Student: The target is elongation factor P from Rhodopirellula baltica: MIVEPTVATYNTSDFRKGLKVQIDGEPYLITEMNFVKPGKGNAMYKCKMKNLIRGTTLDRTYKGGDSLEAADVETTTVQFLYRQGQDYVFMDGTTFEQYEVPNEVAGDIWKYLKDGTECSMTLYNGAAIIVEPPQHVQLEVTECGPGTKGDTATNVTKPAMVETGAEFNVPGFIKEGNIIKINTLNNEYVERVNN

The starting design is a 92-residue minibinder: DEFTKEEVEEMIKATEIMIELAKELMKEVKGKNKKLYRILKTIKRSLEMALLLYRILKKKGKLTKKQRKLFQKGTKHYIKKIRKLVKKALKQ

Structure prediction before any mutation:
């Protein structure tokens, strides 16, 4: 009996935006997938994929029956510890291993980081390649910018600064001291949190 | 409830001083004693975890149950790791 390595695979029916696969030993994220079925040809799965290490884009077309290997990727929960120059230092909440995450990988996460914020970290072959805030965060408004002078009760949005130093557009009824919920995936105000 | 805000601020200051001492000692032994450097680095990392704990206490006055468990486990982890590293260094 031949023992094969256990590698999860995705068939073309599994392909979708957000899927993480590996090609030639490197991890990719499918960023777009378009399905095309010609009248007399095989179904085609047109994928745009981003290399998670190199940042390059790969366009590939797959036929029904093709497969891709899942990326050997671990996700873990980490605690933000501190900034070190341009880098962010996180600690794994289970292993207590500490990871330095360069600003290029961290991106705009600072907008959502406060003491006690838990983040999801993606490791590929043990190296941090992605760090993500929770999908929603609750942040206290520290400053409200003025709205457009003369606006009616229909409420235009106004800028508000929060405890992290980030700025978000919020409805006109928001004031200093309010706690607001932010969707970190699209960087938008969701609602005022009742307190 | 266990600590006043002033007590927490003093803990923060003391921890920051100990981190700076650890950094200075690491600089002195870097390239001279790899095992001692690793011990000092592990101590520094445990102090950085403690600093996060005190920052949370300063802002919120208390820890959640989940946070208490996290820091208890982290403390045990670093103590065990430091003991292991010291034992390894003493075998030479």

How does it sit?

Tutor: Its second and third helices lie against the target's strands and neighbouring loops. Helix 2 meets target Leu81, Tyr82, Met91 and Gln98, while helix 3 gathers around target Phe96. All structures and binding effects here are computed, not measured.

Student: Binder Tyr78, on helix 3, hydrogen-bonds to target Gln98 and the Phe96 backbone. Is Tyr78 to Arg likely to make the binder stickier?

Tutor: No, likely far less sticky. The mutant has no reliable placement. A flexible, charged side chain probably cannot replace a ring that holds a hydroxyl in position.

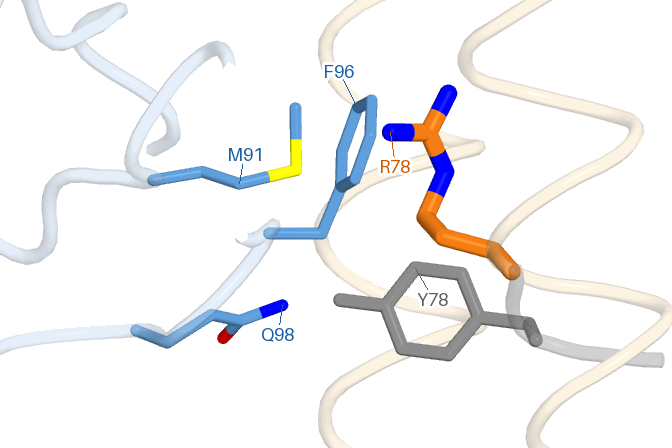
Tyr78 to Arg on the earlier pose, with the old side chain gray, the new one orange, and target Met91, Phe96 and Gln98 blue. These views use one predicted model apiece and draw its polar contacts as dashes; the text goes by what most predictions agree on, which may be fewer bonds.

Student: Binder Arg45, on helix 2, rests against target Gln98 and makes a backbone hydrogen bond with it. Would I regret ordering Arg45 to Asn?

Tutor: No, predicted binding improves. Both contacts persist, so they don't explain the gain. This mutant becomes the template, the design that further changes build on.

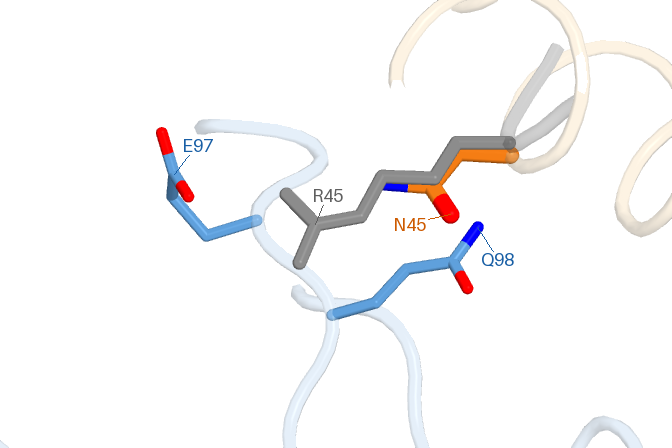
Arg45 to Asn beside target Glu97 and Gln98.

Student: Binder Leu70, on helix 3, touches target Gln79, Gly93 and Phe96, and binder Tyr78 leans on Phe96 besides making its hydrogen bonds. Does Leu70 to Trp with Tyr78 to Ile favour or disfavour binding?

Tutor: It strongly disfavours predicted binding, leaving no dependable pose. Tryptophan may crowd the site and isoleucine lacks the hydroxyl, but either could be responsible.

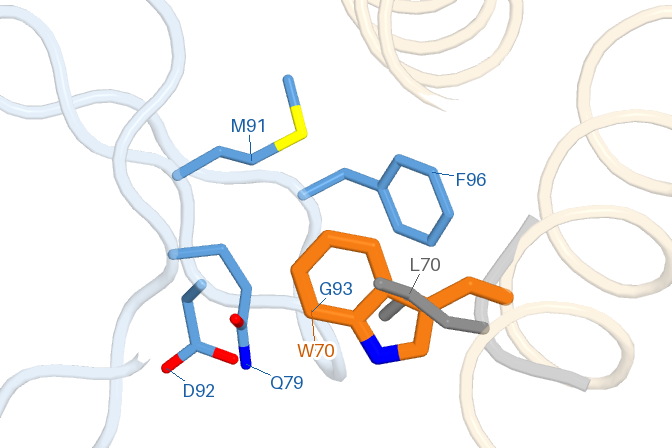
Leu70 to Trp near target Gln79, Met91, Gly93 and Phe96.

Student: Binder Glu7, on helix 1, has no lasting target contact, while Arg55, on helix 2, lies against target Asp115. Is Glu7 to Ser with Arg55 to Lys neutral?

Tutor: No, it's predicted to be detrimental. The binder shifts, and its Lys55 only grazes target Tyr82 and Gln84. Binder Leu52 gains contacts, but Asn45 loses target Gln98. I suspect position 55, since it faces the target, though it isn't isolated.

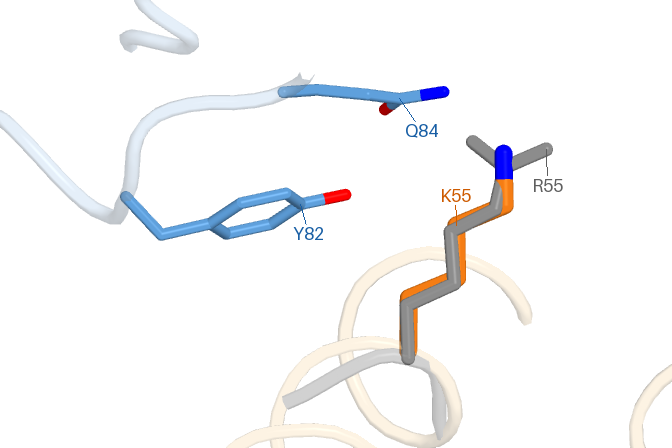
Arg55 to Lys near target Tyr82 and Gln84, with the old binder overlaid on the new pose.

Student: Binder Glu48, on helix 2, touches and hydrogen-bonds to target Tyr82. Is Glu48 to His likely to make it stickier?

Tutor: Yes, likely stickier. Histidine keeps those contacts, adds a hydrogen bond to target Gln98 and reaches target Val89. Binder Lys44 also gains a salt bridge to target Glu100. A polar ring plausibly suits this partly greasy, partly polar patch. His48 joins the template.

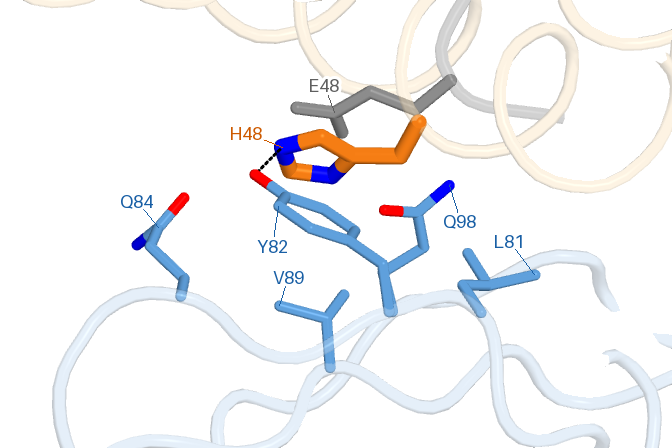
Glu48 to His among target Tyr82, Val89 and Gln98.

Student: Binder Leu70 now nestles among target Gln79, Met91, Gly93 and Phe96. Would I regret ordering Leu70 to Ala?

Tutor: Probably; predicted binding gets much worse, with no trustworthy placement. Alanine is presumably too short to reach those residues.

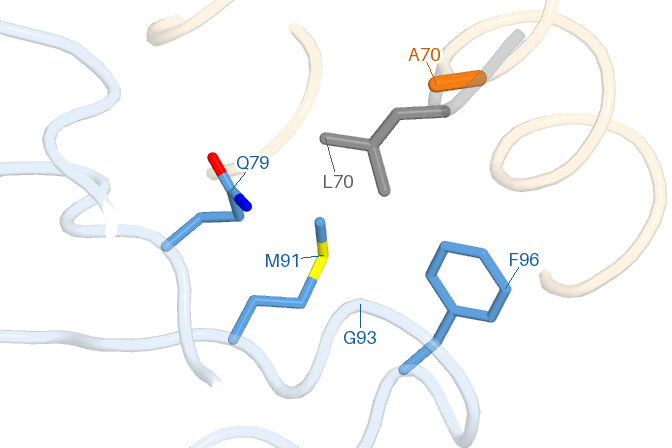
Leu70 to Ala on the earlier pose, with target Gln79, Met91, Gly93 and Phe96.

Student: Binder Leu52, on helix 2, touches target Leu81, Asp115 and Gly116. Comment on whether Leu52 to Met, together with Leu70 to Gln in the site just described, favours or disfavours binding.

Tutor: It favours predicted binding. Met52 keeps the same neighbours, while Gln70 hydrogen-bonds to target Gln79 and stays against Phe96. Binder Lys44 trades its salt bridge for hydrogen bonds to target Tyr82 and Gln84, and binder His48 lets go of target Val89 and Gln98. Glutamine may combine reach with useful polarity, but the credit belongs to the pair. Both enter the template.

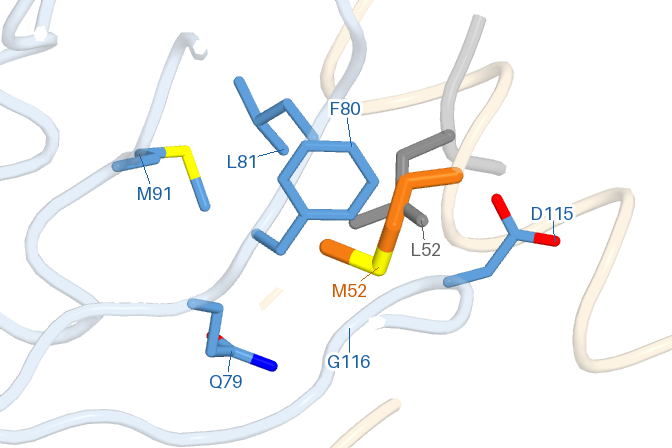
Leu52 to Met beside target Leu81, Asp115 and Gly116.

Student: Binder Arg55 still meets target Asp115, and binder Gly74, on helix 3, just brushes target Phe96. Is Arg55 to Lys with Gly74 to Gln neutral?

Tutor: No, it's predicted to be very detrimental, and no convincing pose emerges. Glycine may leave room for target Phe96, although Lys55 could also contribute to the loss.

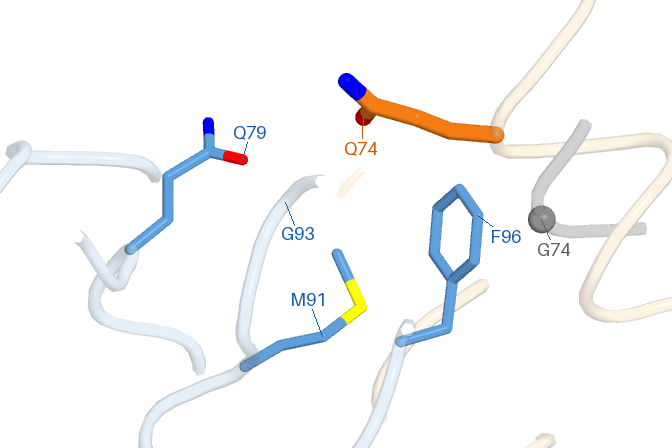
Gly74 to Gln on the earlier pose, with target Gln79, Met91, Gly93 and Phe96.

Student: Binder Tyr78 still rests on target Phe96, bonding to its backbone and to Gln98. Is Tyr78 to Phe likely to be stickier?

Tutor: No, likely less sticky. The ring only skims those residues, and both hydrogen bonds vanish. That suggests the hydroxyl itself matters.

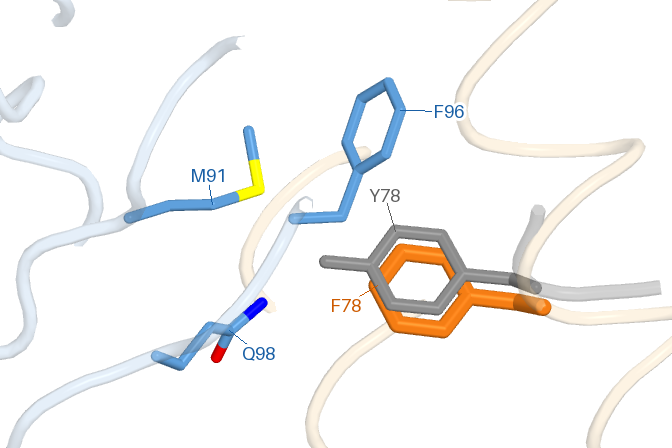
Tyr78 to Phe beside target Met91, Phe96 and Gln98.

Student: Binder Lys41, on helix 2, has only a glancing contact with target Glu100. Would I regret ordering Lys41 to Gly?

Tutor: Not really; predicted binding is about unchanged, though the pose differs. Glycine makes no persistent contact, and the lysine probably contributes little. The template keeps Lys41.

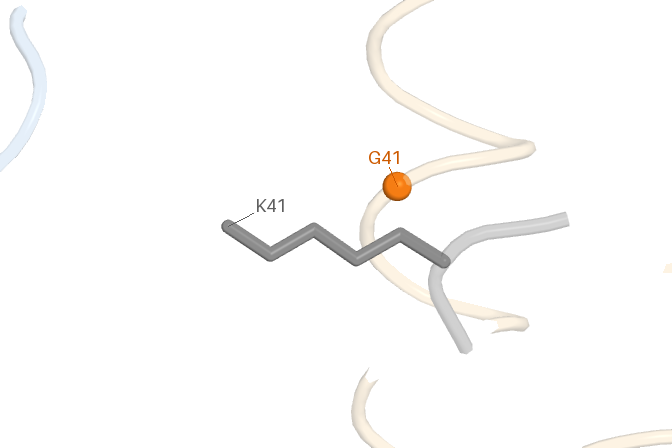
Lys41 to Gly, with the old binder overlaid on the new pose.

Student: Binder Gln70 bonds to target Gln79 and touches Phe96, which binder Gly74 grazes. Does Gln70 to Tyr with Gly74 to Trp favour or disfavour binding?

Tutor: It heavily disfavours modelled binding, and the binder cannot be placed reliably. Two large rings a helical turn apart may overfill the space around target Phe96.

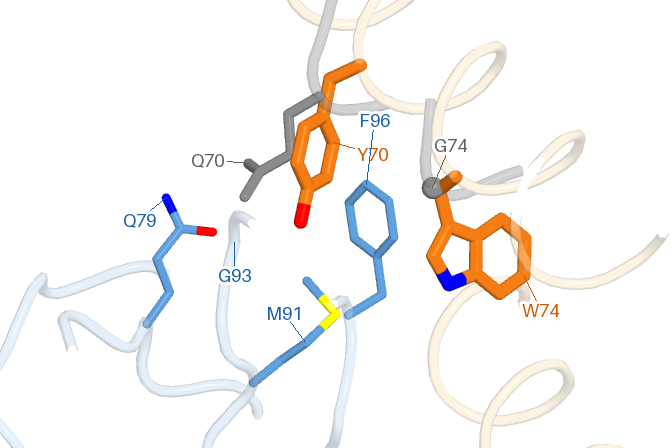
Gln70 to Tyr and Gly74 to Trp near target Gln79, Met91, Gly93 and Phe96.

Student: Binder Lys59, on helix 2, forms a salt bridge with target Glu140, and binder His77, on helix 3, lies against target Phe96. Is Lys59 to Ser with His77 to Lys neutral?

Tutor: No, it's expected to be highly detrimental. Ser59 loses the bridge, while Lys77 still touches target Phe96. The missing charge pair, the missing ring or both could account for it.

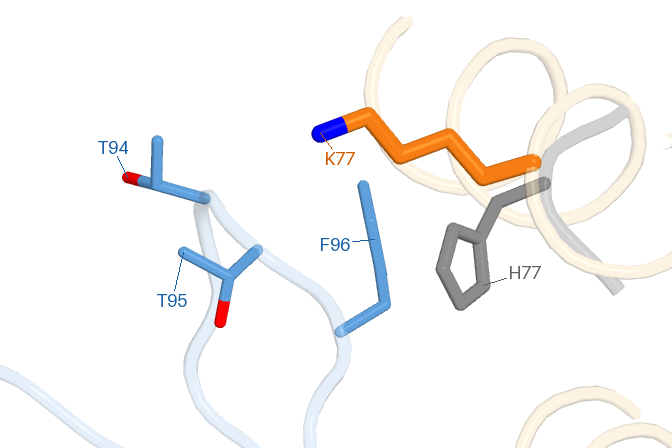
His77 to Lys beside target Thr94, Thr95 and Phe96.

Student: Starting again from binder Lys59 paired with target Glu140, and binder Gln70 with target Gln79, is Lys59 to Arg with Gln70 to His likely to be stickier?

Tutor: No, likely less sticky. Arg59 pairs with target Asp115 instead, and His70 touches target Gly93 and Phe96 without the Gln79 bond. Binder Lys66 also loses its salt bridge to target Glu118. These losses may outweigh new contacts elsewhere.

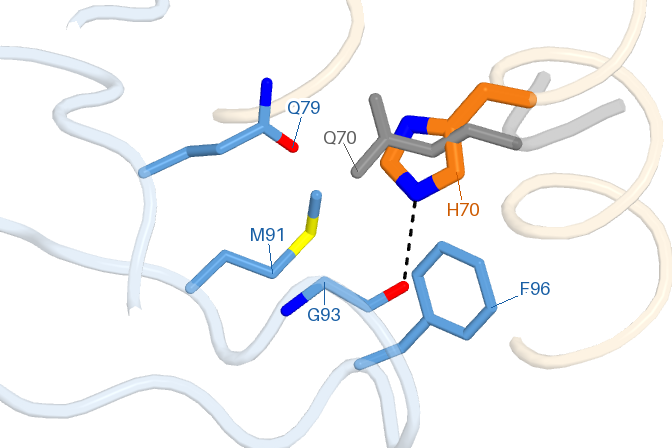
Gln70 to His among target Gln79, Met91, Gly93 and Phe96.

Student: Given binder Tyr78's contacts with target Phe96 and Gln98, would I regret ordering Tyr78 to Lys?

Tutor: Probably; predicted binding gets far worse, with no credible pose. Lysine can donate hydrogen bonds, but like arginine it lacks the ring, which seems to matter alongside the hydroxyl.

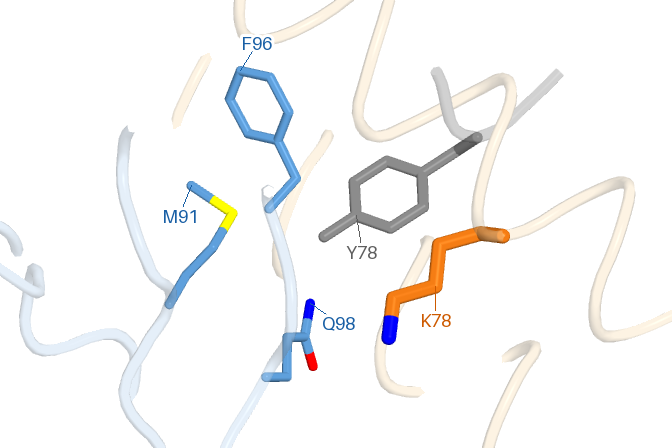
Tyr78 to Lys on the earlier pose, with target Met91, Phe96 and Gln98.

Student: Binder Ile56, on helix 2, sits against target Asp115. Comment on whether Ile56 to Met favours or disfavours binding.

Tutor: It sharply disfavours predicted binding. The binder sits differently, with its Met56 against target Met91, Gly93 and Phe96. Isoleucine's compact, branched shape may support the template's arrangement.

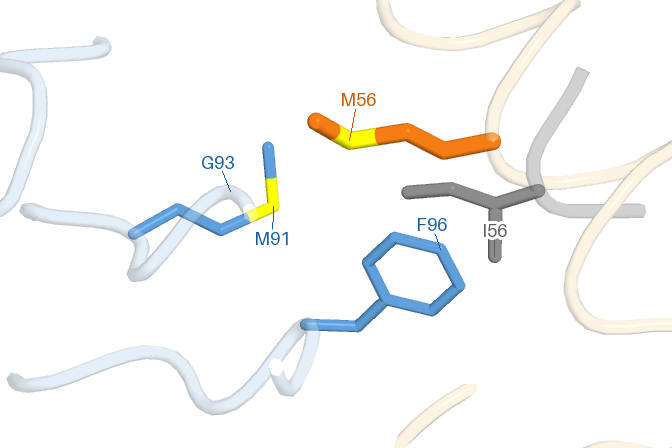
Ile56 to Met near target Met91, Gly93 and Phe96, with the old binder overlaid on the new pose.

Student: Which design comes out best?

Tutor: The one carrying Arg45 to Asn, Glu48 to His, Leu52 to Met and Leu70 to Gln. Its interface is confidently modelled, and its predicted binding is far better than the starting design's.

Its sequence is: DEFTKEEVEEMIKATEIMIELAKELMKEVKGKNKKLYRILKTIKNSLHMALMLYRILKKKGKLTKKQRKQFQKGTKHYIKKIRKLVKKALKQ

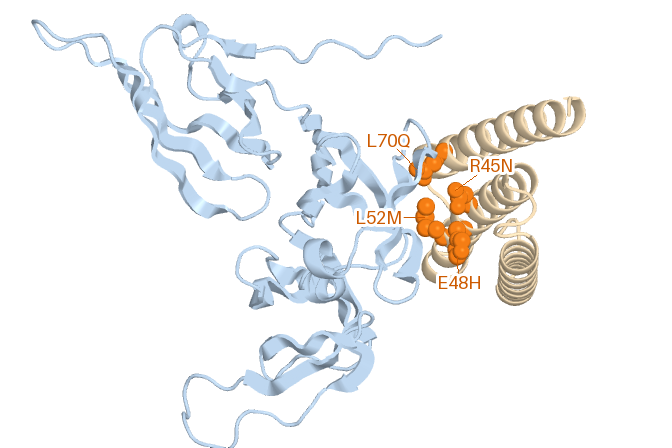
The final complex, with the target pale blue, the binder pale orange and the changed side chains as orange spheres.

Student: What does this target want from a binder?

Tutor: The predictions favour surrounding target Phe96 with binder Met49, Gln70, Lys73, His77 and Tyr78. Position 78 wants tyrosine's ring and hydroxyl. Position 70 appears to need moderate length, with glutamine favoured alongside Met52, which covers target Leu81.

On helix 2, they favour a small amide at 45 against target Gln98, histidine at 48 against target Tyr82, and isoleucine at 56 against target Asp115. Binder Lys44 adds hydrogen bonds, while Lys59 and Lys66 meet target Glu140 and Glu118 with opposite charge.

Avoid replacing binder Tyr78, trimming 70 to alanine or putting methionine at 56. Rings at 70, bulk at 74, and replacing binder Arg55, Lys59 or His77 also look unfavourable, though that evidence comes only from paired changes.